Minibinder variants against a Hedgehog/Intein (Hint) domain-containing protein

The target is a Hedgehog/Intein (Hint) domain-containing protein from Alphaproteobacteria.

Target sequence: MSCDLNNLSVLAYANGFTLWHYTTEDVDTDVDDADYFLDARDLLKVGDMILANTETAEASPKGGIFRVLAVSDTSVDVSNMTAVGATNT

Starting binder sequence: SYQHLRLGNVEADARRKGDKWDVTIEETDEDGRTRTLKLTFPVDKFREISLDVDGSTVIVRITKKDGRVLVQRFPANANADSYEAEFARNLN

Modelled complex:
């Protein structure tokens, strides 16, 4: 399973840092696989963050943030997603 | 090759430097400070970089050798209708 590059966009950049948005129907635990963002390896840099909407076709879609941890010719290692808006009390 | 485009507060450059395409996006905020994004793409994987305008948005199209196209969008400020897009394209 791999990323859809049409759904990956720059939101903001400053100080050598890029904030991206990514939207997908895929599950956040598939998105954090090392080969998922491989096609974006020439765009993503270590230290970038990806604001994501995952599982967008589900009854309970998720939102969160991934951090780019490592980039190589064979992998893009991102963090597990840190959930945003998971607590609504 | 070389392309340059300015729309409002957004300026974009795309050029080939040896074995890489260099894309630079510069955005100026209302107090005159600039922020710069640099993207580089190896020419052995990427066939073409093109700059375009869609309304008040600067478009960067990045074409992979396999034909897939990445599109990045950089909105310019909303009061930019007095600005103009300028292409300088080197066809070599």
């Amino acid at each position: 399973m791999s990323c859809d590059l049409n759904n990956l966009s720059v939101l903001a950049y400053a100080n050598g840092f890029t904030l991206w948005h990514y939207t997908t129907e895929d599950v956040d635990t598939d998105v954090d696989d090392a080969d998922y963002f491989l096609d974006a390896r020439d765009l993503l840099k270590v230290g970038d963050m990806i604001l994501a909407n995952t599982e967008t076709a589900e009854a309970s879609p998720k939102g969160g943030i991934f951090r780019v941890l490592a980039v190589s010719d064979t992998s893009v290692d991102v963090s597990n997603m840190t959930a945003v808006g998971a607590t609504n009390t | 090759s070389y392309q340059h485009l300015r729309l409002g507060n957004v300026e974009a450059d795309a050029r080939r430097k040896g074995d890489k395409w260099d894309v630079t996006i510069e955005e100026t905020d209302e107090d005159g400070r600039t922020r710069t994004l640099k993207l580089t793409f190896p020419v052995d994987k990427f066939r073409e970089i093109s700059l375009d305008v869609d309304g008040s948005t600067v478009i960067v199209r990045i074409t992979k050798k396999d034909g897939r196209v990445l599109v990045q969008r950089f909105p310019a400020n909303a009061n930019a209708d007095s600005y103009e897009a300028e292409f300088a394209r080197n066809l070599n």

All structures and binding effects described here are computed, and none has been measured.

1. If Arg35 to Ile with Leu39 to Tyr is tested, it is predicted to come out behind the starting design. At the start, these strand 4 residues sit against target Ala14 and, loosely, target Leu43, respectively. The variant cannot be placed reliably on the target. Tyrosine may be too bulky here, but neither mutation is tested alone. The starting design remains the current lead.

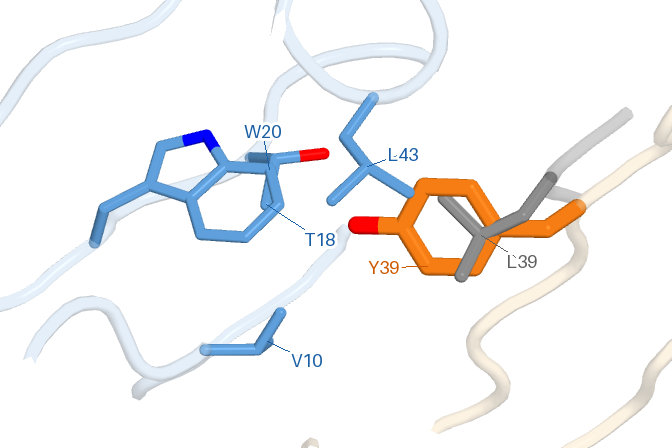
Binder Leu39 to Tyr, with the old side chain in gray, the new one in orange, and target Val10, Thr18, Trp20 and Leu43 in blue. In every panel, a dashed line is a polar contact in that particular model; a bond that most other predictions lack is treated as absent in the text.

2. The variant with Lys38 to Glu and Lys45 to Arg seems, by prediction, to bind far more strongly than the current lead. Position 38 keeps its backbone hydrogen bond to target Lys45, whose charge may suit an acidic neighbour. The binder's own Lys45, in a loop, merely sits near the like charge of target Arg41. Arginine stays near that charge but also rests against Arg41 and forms salt bridges with target Asp42 and Asp73. Elsewhere, binder Lys64 gains a hydrogen bond to the backbone of target Asp39, while binder Ile25 eases off target Tyr13. The salt bridges plausibly help, though the credit cannot be divided. Both mutations are carried forward.

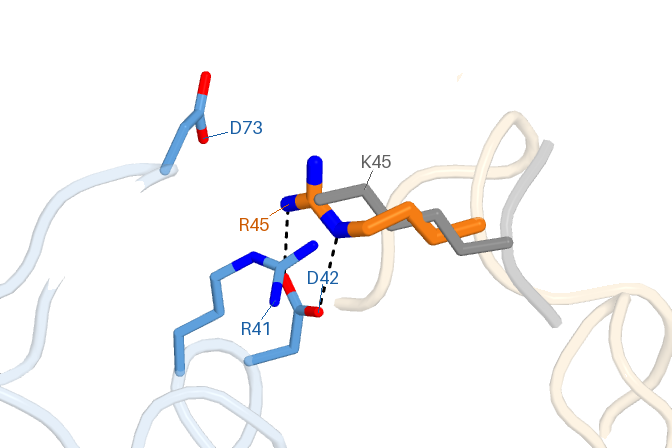
Binder Lys45 to Arg, with target Arg41, Asp42 and Asp73.

3. The short version for Gln72 to Arg: much worse predicted binding. Gln72, on strand 7, hydrogen bonds to the backbone of target Leu8 and Val10, and with arginine no dependable complex emerges. A glutamine amide both donates and accepts hydrogen bonds, so the longer, donor-only arginine probably cannot match this stretch of backbone. Gln72 stays.

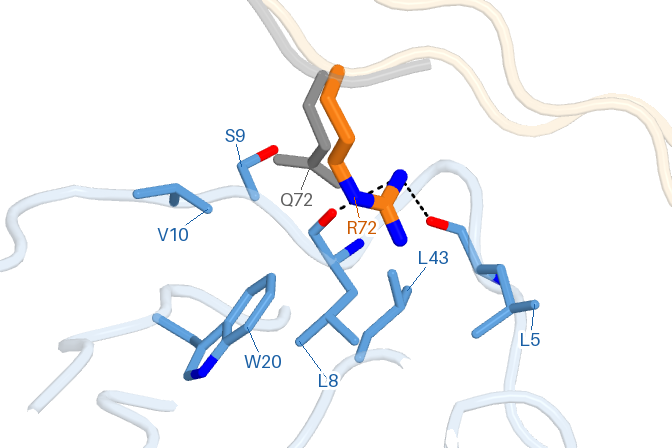
Binder Gln72 to Arg, with target Leu5, Leu8, Ser9, Val10, Trp20 and Leu43.

4. After Arg45 to Lys and Lys64 to Leu, modelled binding deteriorates sharply. In the current lead, Arg45 pairs with target Asp42 and Asp73, and Lys64 on strand 6 engages both the carboxylate and the backbone of target Asp39. The variant's position on the target is uncertain. Leucine can make neither bond to Asp39, and lysine may bridge the other aspartates less well, so either could be responsible. Neither is kept.

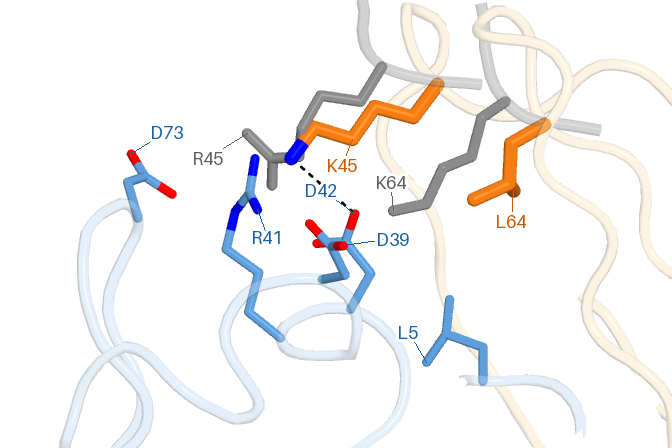
Binder Arg45 to Lys and Lys64 to Leu, with target Leu5, Asp39, Arg41, Asp42 and Asp73.

5. If Arg89 is changed to Ile, binding is expected to be comparable to that of the current lead. Neither side chain at this strand 8 position holds a consistent contact with the target, which probably explains why losing the charge matters so little. The mutation is not adopted.

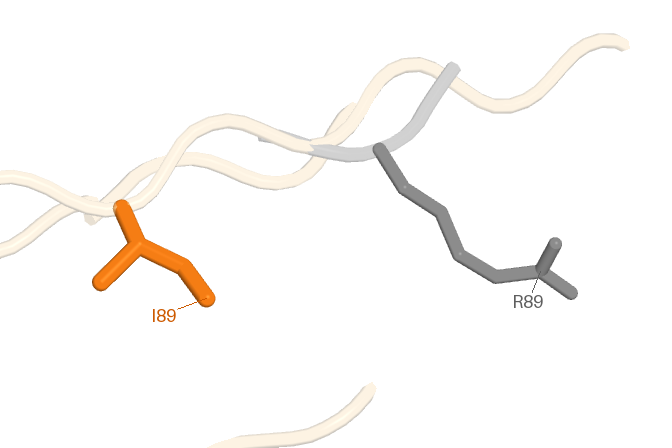
Binder Arg89 to Ile, with the old binder laid onto the new pose and no target residue near enough to draw.

6. Leu39 to Val appears highly detrimental to predicted binding. Leucine brushes target Leu43 and Lys45, whereas valine only grazes target Asp42. Such light contacts do not explain so large a loss. Together with the earlier tyrosine variant, the result suggests that leucine's particular size and shape matter here. Leu39 stays.

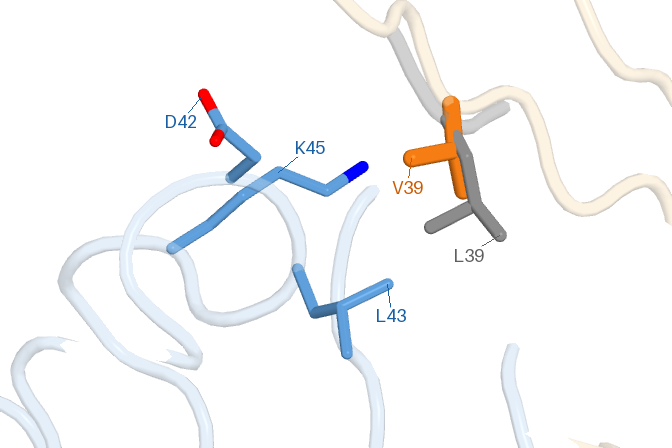
Binder Leu39 to Val, with target Asp42, Leu43 and Lys45.

7. If Glu38 to Arg with Arg45 to Lys is tested, it is expected to fall far behind the current lead. No reliable binding arrangement is found, so the new contacts are unknown. Arg38 would put a positive charge where the binder's backbone bonds to target Lys45, and lysine at binder position 45 lacks the aspartate salt bridges in the starting design. Both may contribute, and both are dropped.

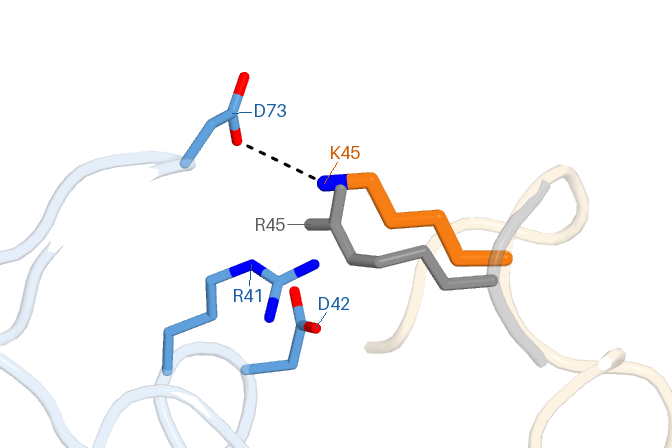
Binder Arg45 to Lys, with target Arg41, Asp42 and Asp73.

8. It seems from the prediction that the Phe41 to Ile variant binds far less strongly than the current lead. The phenylalanine ring on strand 4 lies against Asp42 and Leu43 in a target helix, and isoleucine scarcely reaches either. Hydrophobic character alone is apparently insufficient without the ring's reach and broad face. Phe41 is retained.

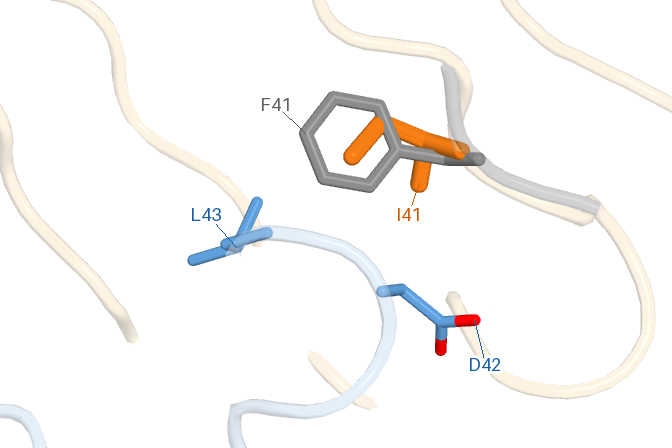
Binder Phe41 to Ile, with target Asp42 and Leu43.

9. The short version for binder Leu5 to Ile and Ser56 to Asp: likely no change in computed binding. Position 5 is on strand 1 and position 56 is in a loop, and neither meets the target steadily before or after mutation. The current lead is unchanged.

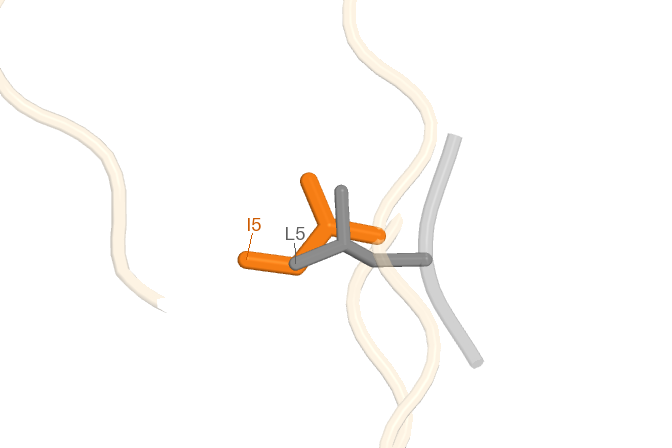
Binder Leu5 to Ile, with no target residue close enough to show.

10. Predicted binding after Glu27 to Asn and Pro42 to Phe deteriorates greatly. In the current lead, Glu27 on strand 3 hydrogen bonds to target Tyr13, and Pro42 on strand 4 rests on target Asp42. The variant gives no trustworthy complex. Asparagine may be too short for that bond, or replacing proline may disturb the backbone leading into the Arg45 loop. The pair is discarded.

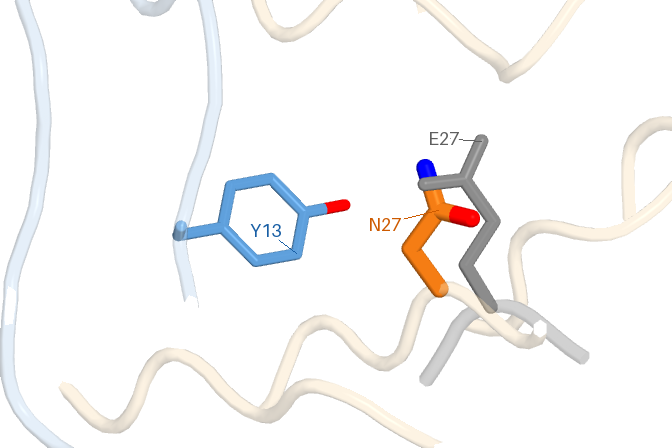
Binder Glu27 to Asn, with target Tyr13.

11. If Leu37 to Ile and Leu70 to Ala are made, binding is predicted to be much poorer. Leu37 covers target Val10, Tyr13 and Thr18, while Leu70 contacts target Leu5 and Leu43. How the variant would sit is unresolved. Isoleucine branches closer to the backbone and alanine removes most of a side chain, so either could spoil the nonpolar packing. Both leucines stay.

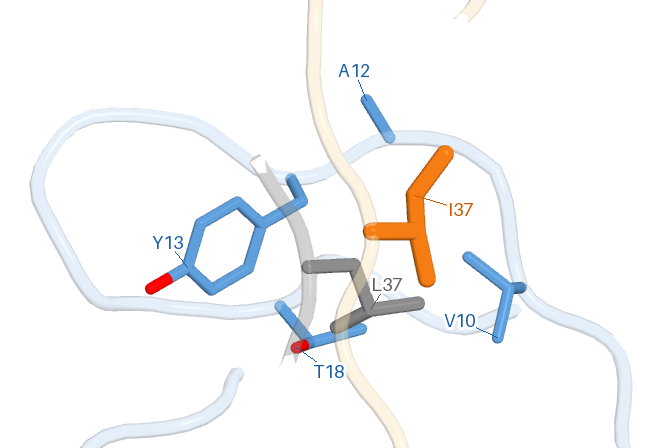
Binder Leu37 to Ile, with target Val10, Ala12, Tyr13 and Thr18.

12. Arg45 to Tyr with Gln72 to Glu appears strongly detrimental to modelled binding. The variant has no well-defined place on the target. Tyrosine cannot replace the salt bridges to target Asp42 and Asp73. Glutamate has glutamine's shape but no side-chain donor for the target backbone at Leu8 and Val10. Either loss could account for the result, and neither mutation is kept.

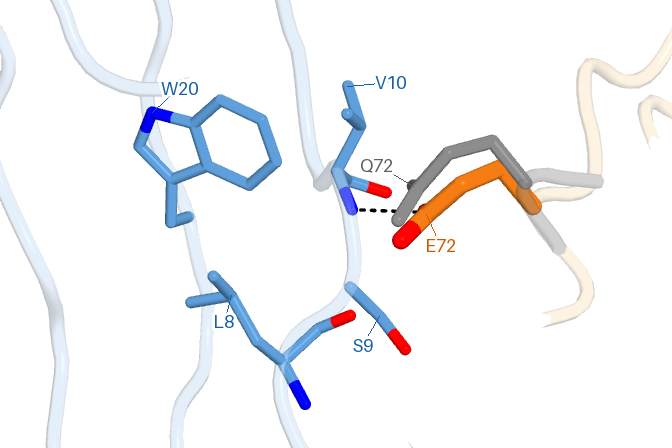
Binder Gln72 to Glu, with target Leu8, Ser9, Val10 and Trp20.

13. If Lys64 to Asn with Gln72 to Ile is tested, it is predicted to trail the current lead by a wide margin. Asn64 only skims target Leu5 and Asp39, giving up lysine's salt bridge and hydrogen bond. Ile72 leans on target Val10, but its side chain cannot bond to the backbone. Other contacts go too: binder Phe41 with target Asp42, binder Arg45 with target Asp73, and binder Phe74 with target Val10. This suggests that the polar contacts help seat the wider interface. The variant is set aside.

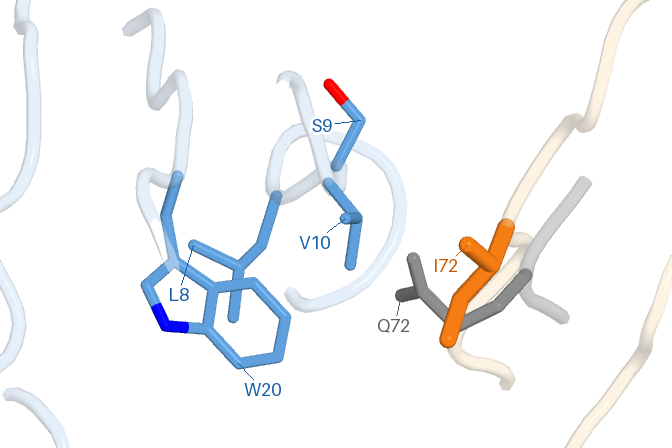
Binder Gln72 to Ile, with target Leu8, Ser9, Val10 and Trp20.

14. The variant with Leu37 to Ile and Arg68 to Asn seems, as modelled, to bind far less strongly than the current lead. Arg68 on strand 7 forms a salt bridge with target Asp39, which short, neutral asparagine cannot do. As in variant 11, which shares Ile37, no convincing complex forms. That casts suspicion on isoleucine without isolating its effect. Neither mutation is adopted.

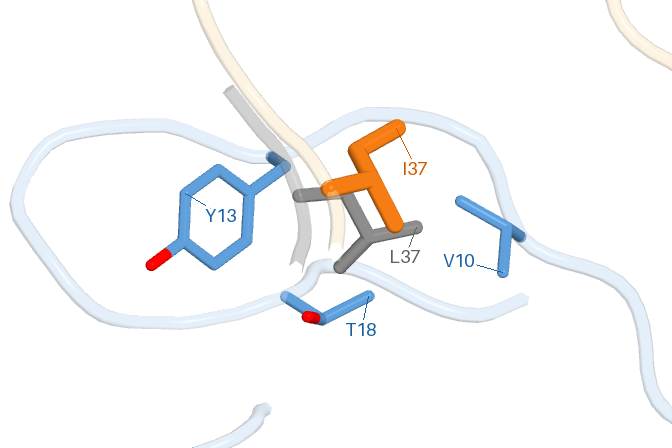
Binder Leu37 to Ile, with target Val10, Tyr13 and Thr18.

15. The short version for Glu27 to Leu and Phe74 to Met: much worse binding is expected. Leu27 gives up the hydrogen bond to target Tyr13 and finds no lasting contact. Phe74 on strand 7 lies against target Val10 and Tyr13, whereas methionine just brushes Val10. The binder shifts, losing Leu37's packing on target Val10, along with the Lys64 hydrogen bond and Arg68 salt bridge to target Asp39. The contacts around Tyr13 may therefore help orient it. The current lead stands.

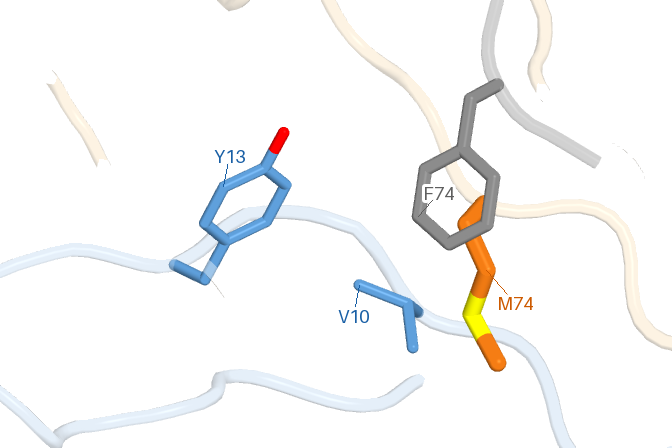
Binder Phe74 to Met, with target Val10 and Tyr13.

16. After Glu38 to Asp and Phe46 to Tyr, computed binding improves. Asp38 preserves the negative charge and the backbone hydrogen bond to target Lys45. In the loop, Tyr46 keeps the ring contact with target Asp42 and adds a hydrogen bond to it. Binder Arg35 also gains contact with target Ala14, while binder Glu27 loses its hydrogen bond to target Tyr13. The tyrosine hydroxyl is a plausible source of the gain, but it is not tested separately. Both mutations enter the current lead.

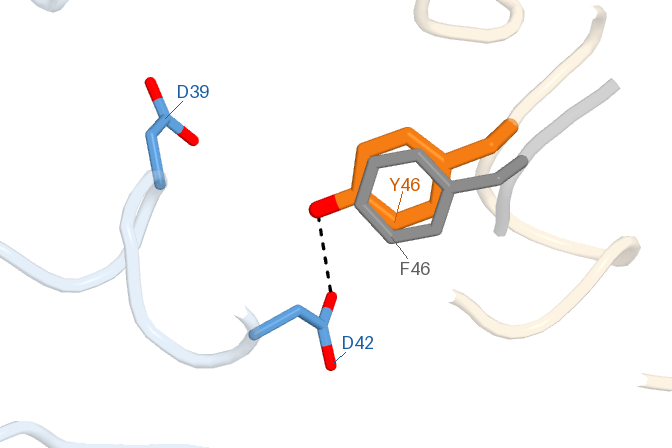
Binder Phe46 to Tyr, with target Asp39 and Asp42.

17. If Ile25 to Met and Gln72 to Lys are made, predicted binding is poorer. Met25 on strand 3 settles against target Tyr13, which isoleucine hardly reaches. Lys72 bonds to the target backbone at Leu5 and Leu8 instead of Leu8 and Val10. Binder Glu27 gains packing on Tyr13 as binder Arg35 loses it, Leu37 leaves target Val10, and Lys64 loses its bond to the backbone of target Asp39. The altered backbone pairing may outweigh the added packing. Neither mutation is kept.

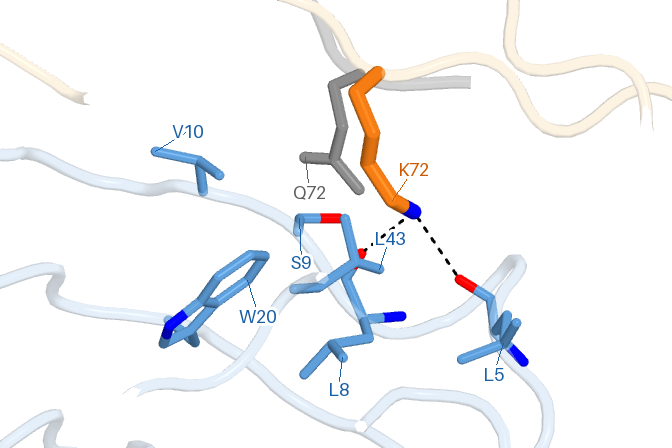
Binder Gln72 to Lys, with target Leu5, Leu8, Ser9, Val10, Trp20 and Leu43.

18. Ile25 to Thr with Arg45 to His appears detrimental to predicted binding. Thr25 gains a hydrogen bond to target Tyr13. His45, however, only grazes target Arg41 and lacks arginine's salt bridge to target Asp42. Histidine is shorter and mostly neutral, and probably costs more than threonine returns. The pair is dropped.

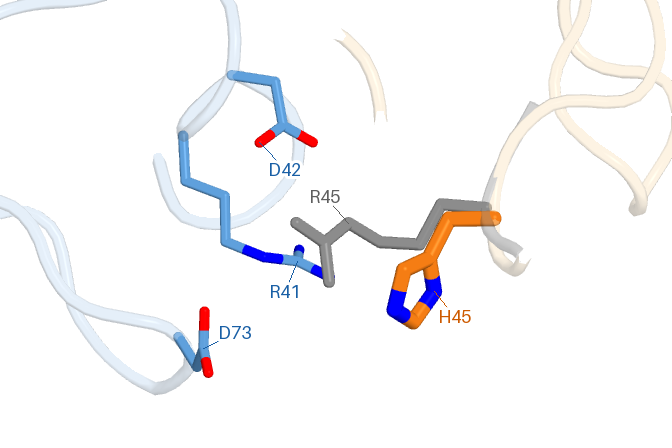
Binder Arg45 to His, with target Arg41, Asp42 and Asp73.

19. If Leu70 to Phe is tested, it is predicted to come out ahead of the current lead. In that lead, Leu70 on strand 7 rests only on target Leu5, while phenylalanine reaches both Leu5 and Leu43. The larger ring probably fills this nonpolar patch more completely, consistent with the poor showing of the variant containing Ala70. The gain belongs to this single mutation, which is kept.

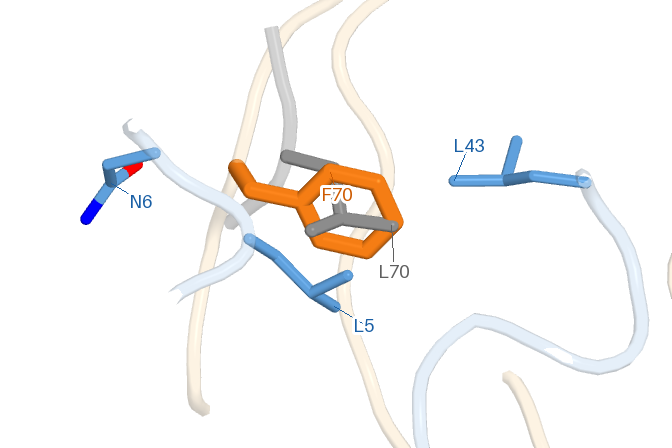
Binder Leu70 to Phe, with target Leu5, Asn6 and Leu43.

The best design overall is variant 19, which differs from the start by Lys38 to Asp, Lys45 to Arg, Phe46 to Tyr and Leu70 to Phe. It is predicted to bind far better than the starting design, and its interface is modelled with confidence.

Final binder sequence: SYQHLRLGNVEADARRKGDKWDVTIEETDEDGRTRTLDLTFPVDRYREISLDVDGSTVIVRITKKDGRVFVQRFPANANADSYEAEFARNLN

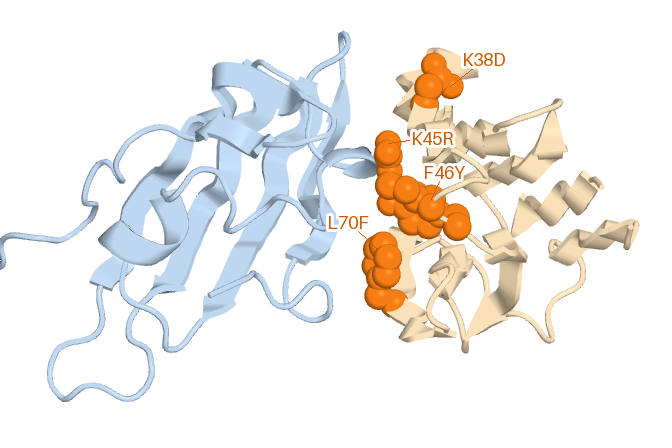
The final complex, with the target in pale blue, the binder in pale orange and the side chains that differ from the start as orange spheres.

The predictions favor a binder that meets the target's aspartates with long cations and hydrogen bond donors. Binder Arg45 serves target Asp42 and Asp73, binder Lys64 and Arg68 serve Asp39, and binder Tyr46 both covers and bonds to Asp42. The better designs also carry an acidic residue at position 38, whose backbone bonds to target Lys45. These preferences all come from paired mutations, so their individual weights are uncertain.

Single mutations give firmer support to Gln72, whose amide pairs with the target backbone at Leu8 and Val10, and to Leu39, Phe41 and Phe70, which gather around target Leu43. With less certainty, the predictions favor keeping binder Leu37, Phe74 and Glu27 around target Tyr13.

They argue against shrinking the nonpolar side chains, putting beta-branched residues at 39, 41 and probably 37, removing the cations that face the aspartates, and replacing Gln72 with a charged or nonpolar residue. New contacts from position 25 do not rescue the variants that carry them, and the mutations tried at binder positions 5, 56 and 89, which make no steady target contact, leave predicted binding about the same.